Tuning a minibinder against a TetR family regulator

The target is the C-terminal domain-containing protein of a TetR family transcriptional regulator from the Bacillus cereus group: GSQKRNLLFSDTNTKESLKSFFYQHIEKCYSDDIPKGCIITNSSLLIGQIDPSIEEILINDFNELEKAFKQVIEEGEKKGEISQEDDTELVAYSLLSVNHSLSLMSMYKKEKKIAYNLVDKSIADL

The starting binder has 63 residues: DDDDKDEAKKLFKEIYKEARKEYEEIKKNAGDGDGLAILQAAHDFFNNTLEALQEALEALDDD

Backbone model:
């Protein structure tokens, strides 16, 4: 329940947990033999070419990820750990955008420290 | 070419089905306050869906 904590997901507060999540994503993007950004770009080009039912599946999975970000933000707001000045949906979209940008940054060979700085800035604005 | 597209779609859906089972089980067992666990599961699920699409694309290139 509400007291469930895990070192794998950080156990201090919402902002630190989100940073840990994004840091793990950065390390995965930059350490793979096949760039994840390349996969995302190819998938975007082929969604309409492969099959409308596959496109619908990808859209639904994207929506699930958005919902998950929204839930994290809502829980952080309830705990007083995230500001309530902005629309929760807009904040979730912003974090979703950061997530995709990290994949693209690895594809374009941007220095990893820039990816970490983007995450730090994005979380500080919460 | 139509046969190749059908095989690629079948491969995608087979891999996707297993990834979805894992995600749905995590969501089923999740409760209030489990948002970070759900986020990690959704992220893994999204990446597994993209991996399934990549494998389907590679099957098309072999022909």
């Amino acid at each position: 329940g509400s007291q469930k904590r895990n070192l794998l997901f950080s156990d201090t507060n919402t902002k630190e947990s989100l940073k840990s999540f994004f840091y793990q994503h950065i390390e995965k993007c930059y350490s793979d033999d096949i760039p994840k950004g390349c996969i995302i770009t190819n998938s975007s080009l082929l969604i309409g070419q492969i099959d409308p039912s596959i496109e619908e599946i990808l859209i639904n999975d994207f929506n699930e990820l958005e919902k998950a970000f929204k839930q994290v933000i809502e829980e952080g707001e309830k705990k007083g750990e995230i500001s309530q000045e902005d629309d929760t949906e807009l904040v979730a979209y912003s974090l979703l955008s950061v997530n995709h940008s990290l994949s693209l940054m690895s594809m374009y060979k941007k220095e990893k420290k820039i990816a970490y700085n983007l995450v730090d800035k994005s979380i500080a604005d919460l | 070419d139509d046969d190749d597209k059908d095989e690629a779609k079948k491969l995608f859906k087979e891999i996707y089905k297993e990834a979805r089972k894992e995600y749905e089980e995590i969501k089923k067992n999740a409760g209030d306050g489990d948002g970070l666990a759900i986020l990690q599961a959704a992220h893994d699920f999204f990446n597994n869906t993209l991996e399934a699409l990549q494998e389907a694309l590679e099957a098309l290139d072999d022909d």

The site is mostly helical. It mixes greasy target residues, including F21, I54, I57, L65, F69 and V72, with charged ones such as K28, K36, D61 and E64. The binder meets it with two helices and their connecting loop. Every structure and outcome here is a computed prediction, with nothing measured in the laboratory. Each step mutates the best design so far and is compared with it.

1. What do L39G, A42G and F46I do to the binder's recognition of the target? Predicted recognition suffers badly. In the binder's second helix, L39 lies against target F21, A68, F69 and V72, A42 against L65, and F46 against D61, F62, L65 and H100. The mutant cannot be placed reliably, probably because glycines and a smaller isoleucine remove greasy surface and loosen the helix.

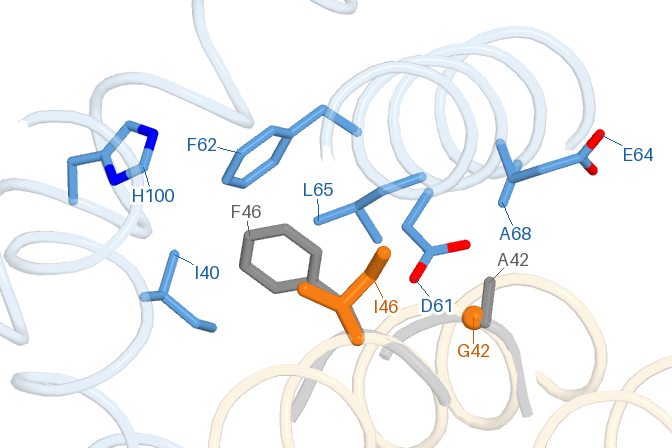
F46I and A42G near target F62, L65 and H100, with old side chains gray, new ones orange and target residues blue. Only one of the repeated predictions is pictured each time, with dashes for its possible hydrogen bonds; the discussion ignores those that don't recur across predictions.

2. With K9R, I38L and L39K, would the binder hold on more firmly? No, far less firmly, the prediction says, and its position becomes uncertain. Binder K9 originally pairs with target D51, while I38 only skims A68 and Q71. Lysine in L39's greasy surroundings is the likeliest culprit, though it is not tested alone.

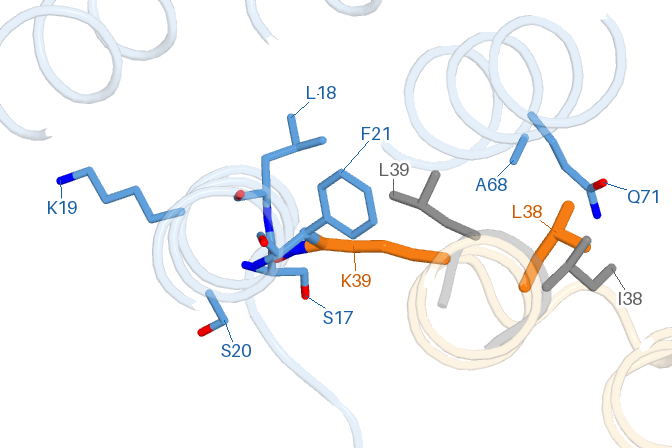
L39K and I38L near target F21, A68 and Q71.

3. Would you expect F45L to help the binder engage the target? Yes, it is predicted to help. Leucine rests against target D61 just as phenylalanine does, and binder L50 gains contact with target I39. An aromatic ring seems unnecessary here, though the contacts do not fully explain the gain. F45L is kept.

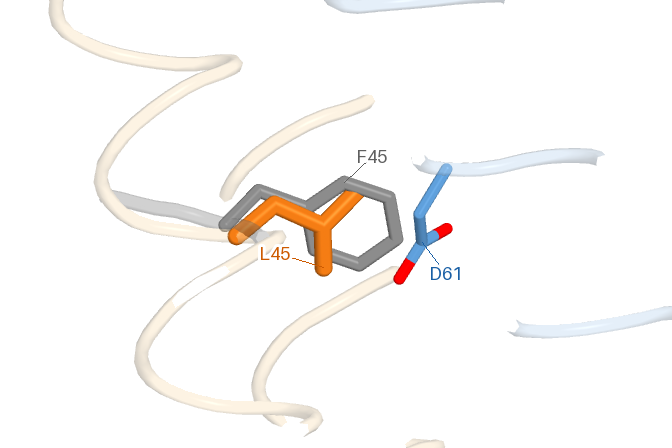
F45L beside target D61.

4. How do Y23F and N47D affect recognition? It improves in the model. In the first helix, F23 gives up the tyrosine's hydrogen bond to target E64 but stays against it. In the second, N47 merely touches target K36, whereas D47 forms salt bridges with both K28 and K36. Matching these charges plausibly helps, and the two mutations carry forward together.

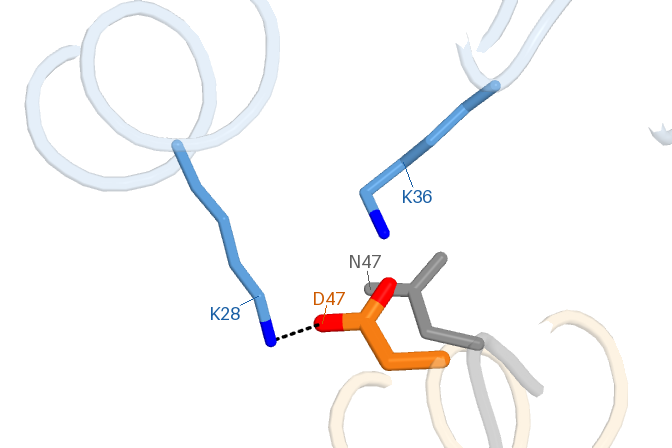
N47D with target K28 and K36.

5. Would L39I give a firmer hold? No, the computed hold is much weaker. Isoleucine reaches the same target residues, F21, A68, F69 and V72, but binder H43 and F46 lose target L65, and binder G35 loses its backbone hydrogen bond to E75. Branching closer to the backbone may shift how the helix sits, so being greasy is not enough.

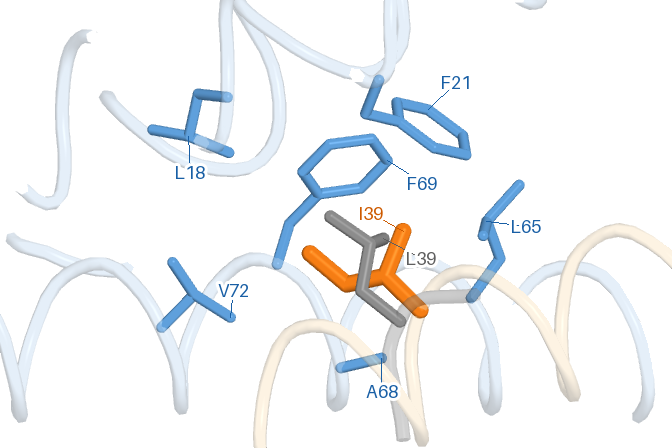
L39I among target F21, A68, F69 and V72.

6. Should K5R, Q40Y and H43Q help engagement? Yes, the prediction favors them. Binder R5 reaches target I50, where lysine has no lasting contact. Y40 lays a broad ring against target F21 and Q24, which glutamine only grazes. Q43 keeps histidine's hydrogen bond to target N99 but drops the one to H25. The added surface may explain the gain, and all three stay.

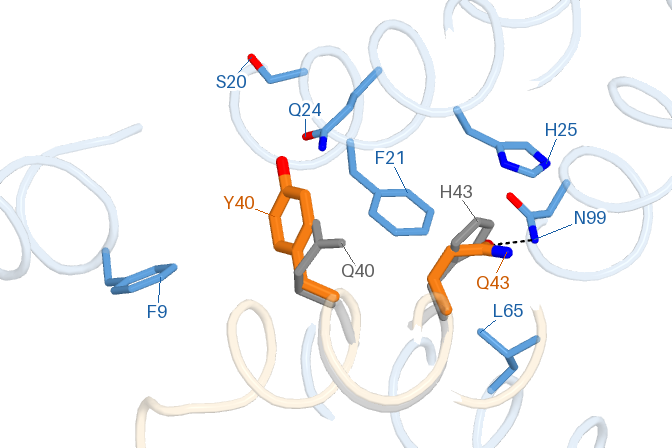
H43Q and Q40Y near target F21, Q24, H25 and N99.

7. What happens to recognition with R5K, L36K and L45I? It is predicted to fall sharply. Binder residue 5 lets go of target I50, and I45 scarcely reaches target D61. Binder K36 keeps leucine's contact with target S17 and adds hydrogen bonds to S17 and the T12 backbone, but brings a positive charge near K79. Repulsion and lost packing may outweigh the new bonds.

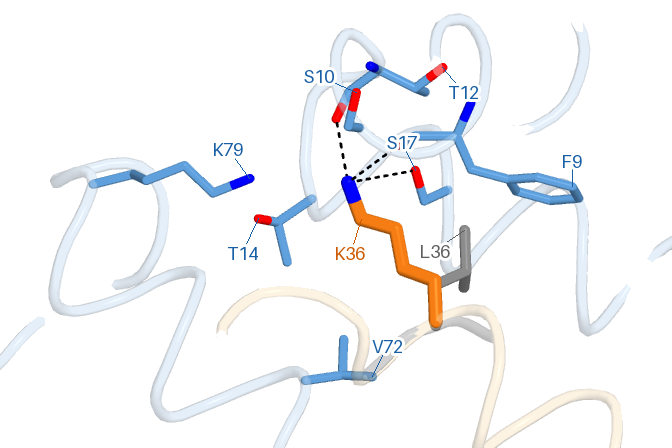
L36K near target T12, S17 and K79.

8. Would the binder grip more tightly with L39G and D47E? No, the modelled grip is far looser. Glycine leaves the target patch around F21 and A68 almost uncovered. The longer E47 keeps the salt bridge to target K28 but loses the one to K36. Given step 5, removing the leucine probably matters most.

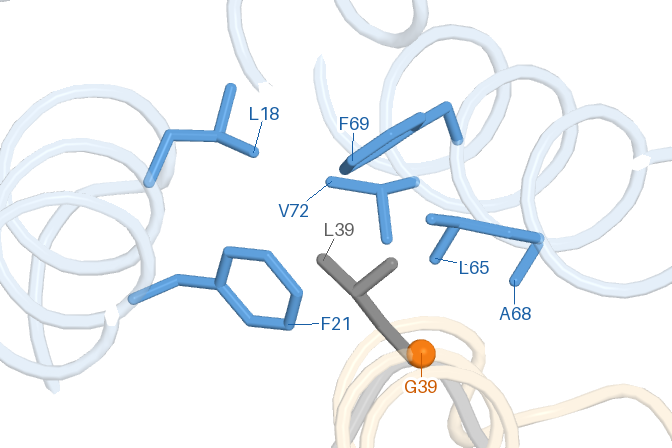
L39G facing target F21, A68, F69 and V72.

9. Would you expect R20N, L36Y and A42D to aid engagement? No, they are predicted to hinder it severely, and no trustworthy arrangement emerges. The mutations remove R20's salt bridge with target E64, add bulk beside target S17, and replace the alanine against target E64 and L65 with an acid. That acid looks especially unsuitable, but any of the three could contribute.

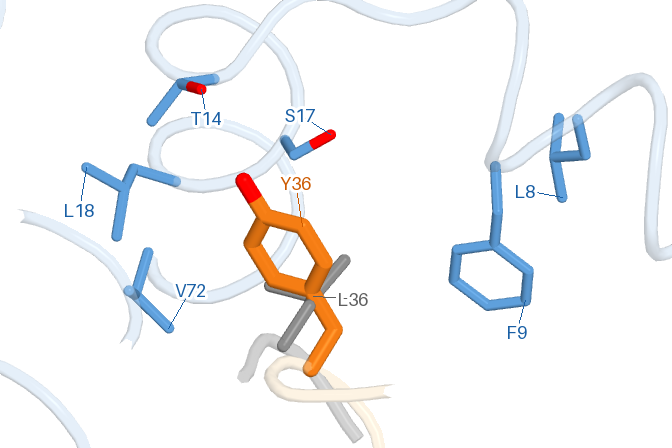
L36Y near target S17, L18 and V72.

10. How does recognition respond to A42W, Q54F and L60Y? It suffers in the prediction. W42 extends alanine's reach to target D61 and F62, yet binder Q43 loses its hydrogen bond to N99 and F46 loses L65, which suggests crowding. Neither F54 nor Y60 settles against the target, giving up a contact with I39 and a faint one with L46.

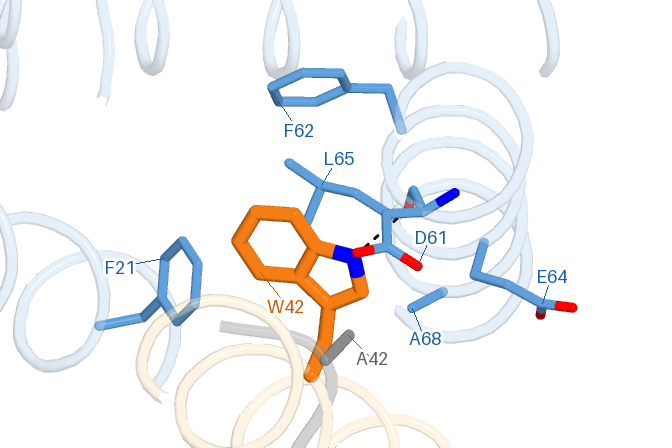
A42W against target D61, F62, E64 and L65.

11. With G35P, L36M and F46L, is the hold any firmer? No, it is predicted to be about as firm as before. Binder P35 trades glycine's backbone hydrogen bond to target E75 for contact with Q71, V72 and E75, and M36 adds V72 to S17. L46 keeps target F62 but loses I40 and L65. Gains and losses may cancel, and the mutations are not kept.

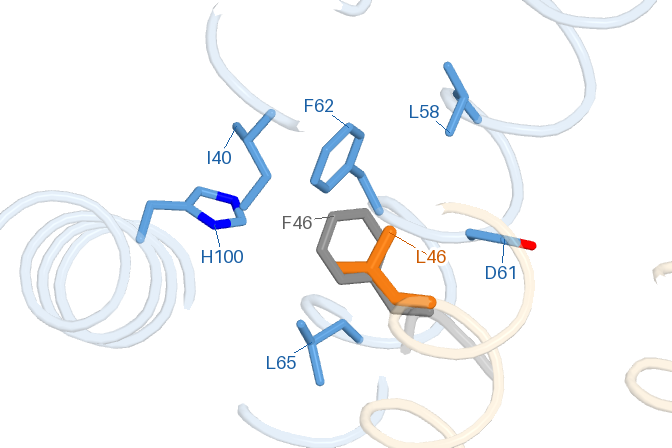
F46L near target I40, F62 and L65.

12. Do F23W, Q43M and L53H help the binder engage? No, predicted engagement seems unaffected. W23 still leans on target E64. M43 swaps contact with target H25 and the hydrogen bond to N99 for contact with L65. H53 retains target S43 and L58, adding I54 and a hydrogen bond to S43. These look like even trades, and the best design so far stands.

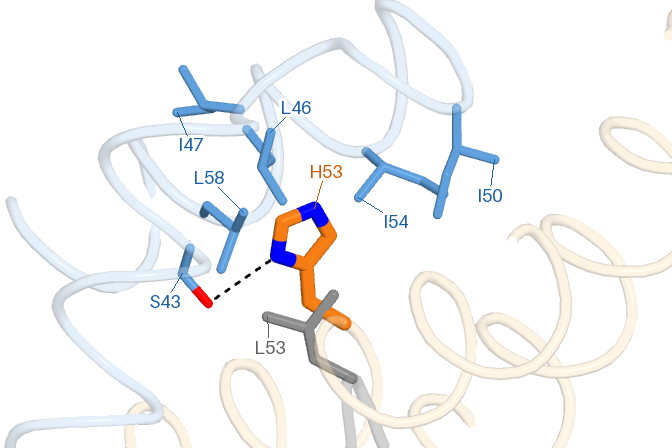
L53H near target S43, I54 and L58.

13. What effect do F23R and L57V have on recognition? The model shows a steep decline. R23 turns a ring contact with target E64 into a salt bridge, but binder R20 loses its own bridge there, and D47 loses the one to target K36. The shorter V57 keeps target L46 but not N42. The new charge pair seems only to displace an existing one.

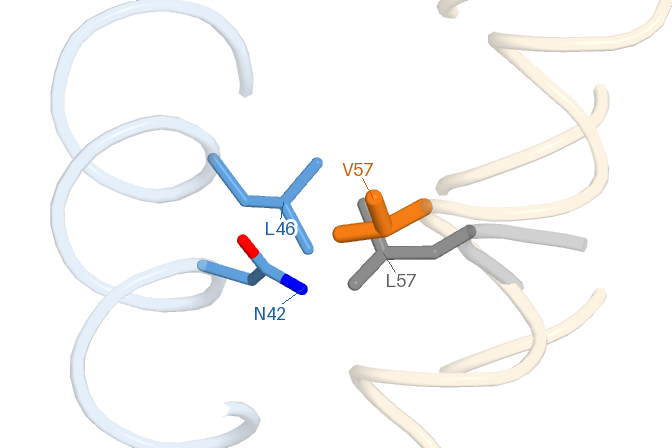
L57V near target N42 and L46.

14. Would K13L, R20K and E51K make the binder hold more firmly? Yes, more firmly, according to the prediction. Binder L13 gives up a salt bridge to target D51 and a hydrogen bond to S53, only brushing I57. K20 loses arginine's bridge to E64, and residue 51 stays clear of the target. Elsewhere, binder A8 meets target I50, T49 meets L58, and D44 pairs with K28. The mutated residues' own contacts do not explain the gain. All three are kept.

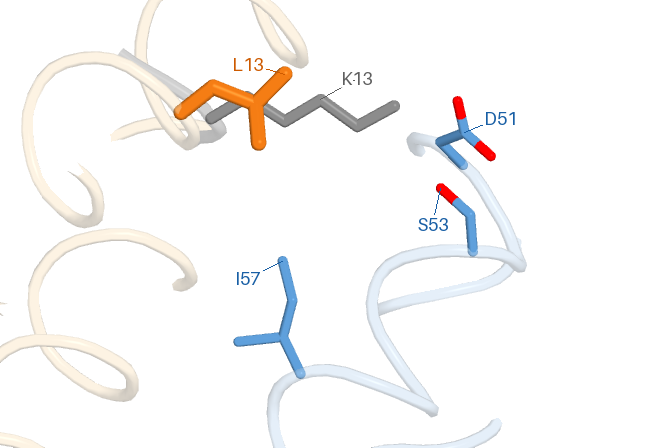
K13L near target D51, S53 and I57.

15. Would you expect G35I, I38L and A42I to help? No, they should hinder engagement, by the model's account. I35 touches target V72 and E75, but the backbone hydrogen bonds from binder residues 33 and 35 to E75 disappear. L38 remains marginal, and I42 keeps target L65 while losing E64. Larger side chains may prevent a close approach.

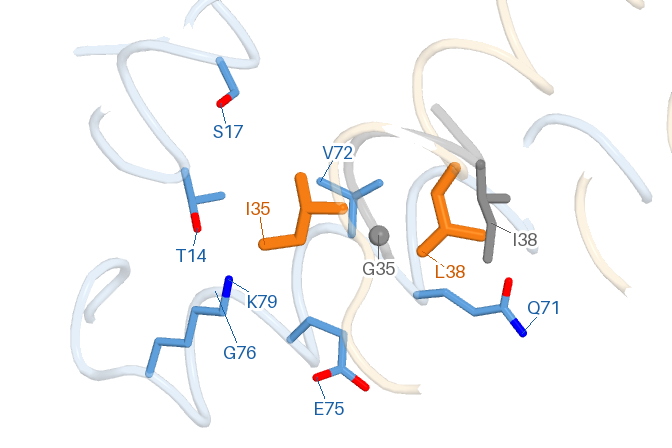
G35I and I38L near target Q71, V72 and E75, with the old binder laid onto the new pose.

16. How does F12R change recognition? Predicted recognition is much poorer. In the first helix, F12 covers target I54 and I57, whereas arginine hardly reaches I54. Nearby, binder R5 and A8 lose target Q49 and I50. This lone mutation suggests that the ring anchors the helix on a greasy patch ill suited to a charge.

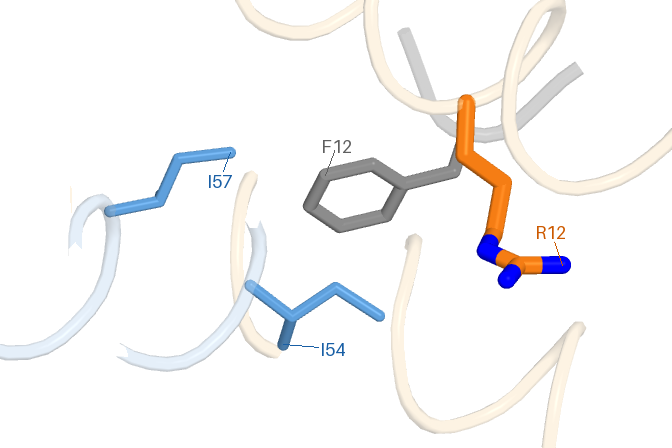
F12R beside target I54 and I57.

17. Would K17A, Y40F and D61A in the binder tighten its hold? No, the computed hold is much the same. Binder residues 17 and 61 make no lasting target contact either way. F40 loses tyrosine's hydrogen bond to the target F21 backbone but still covers F21 and Q24, so the ring seems to matter more than the hydroxyl. The best design so far is unchanged.

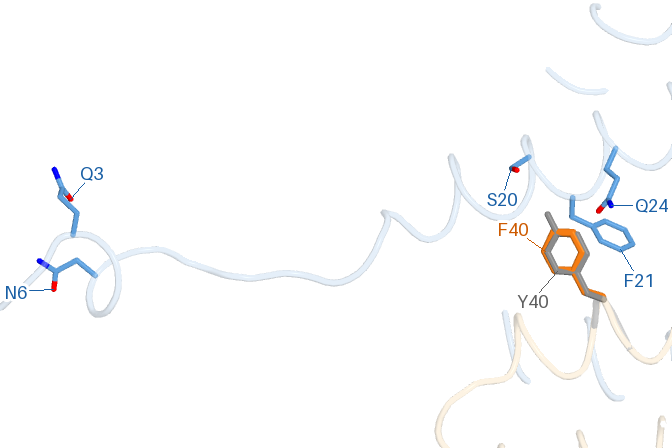
Y40F against target F21 and Q24.

18. Should K20P, L36K and E58M help engagement? No, they are predicted to hinder it greatly. Binder residues 20 and 58 lose faint contacts with target E64 and I34, and proline probably distorts the first helix. Binder K36 stays against target S17 but again sits near the like charge of K79. Either the proline or the lysine could be responsible.

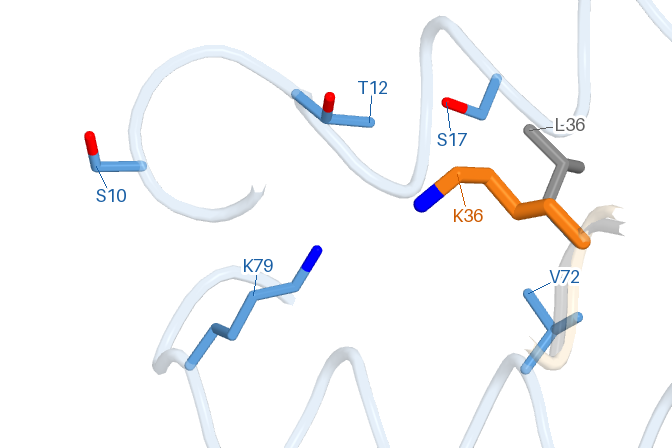
L36K near target S17, V72 and K79.

The best design overall comes from step 14 and carries K5R, K13L, R20K, Y23F, Q40Y, H43Q, F45L, N47D and E51K. It is predicted to bind far better than the starting design, with a confidently modelled interface: DDDDRDEAKKLFLEIYKEAKKEFEEIKKNAGDGDGLAILYAAQDLFDNTLKALQEALEALDDD

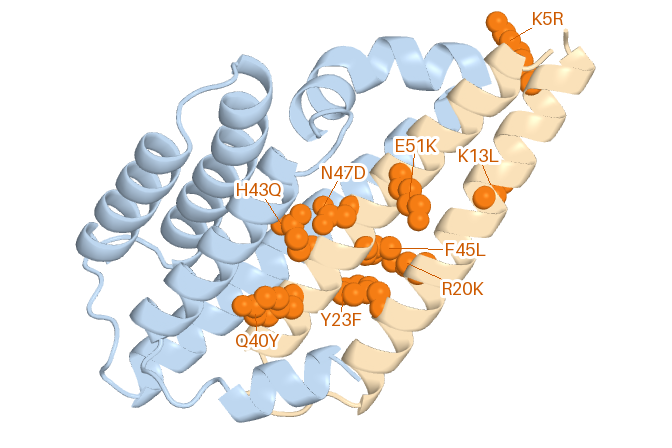
The whole final complex, with the target pale blue, the binder pale orange and side chains that differ from the start as orange spheres.

The predictions favor two greasy anchors on the binder: leucine at 39 against target F21, A68, F69 and V72, and phenylalanine at 12 over target I54 and I57. Around them, they favor leucine at 45 beside target D61 and a hydrophobic residue at 46 facing F62. Designs that fare well also have an aromatic ring at binder position 40 over target F21 and Q24, aspartate at 47 near target K28 and K36, and alanine at 42 against L65.

The clearest things to avoid are isoleucine at binder position 39 and arginine at 12. Combined mutations also warn, less conclusively, against glycine or lysine at 39, lysine at 36 near target K79, bulk or an acid at 42, and proline in the middle of the first helix. Overall, the predictions reward well-fitted greasy side chains more consistently than extra hydrogen bonds or salt bridges.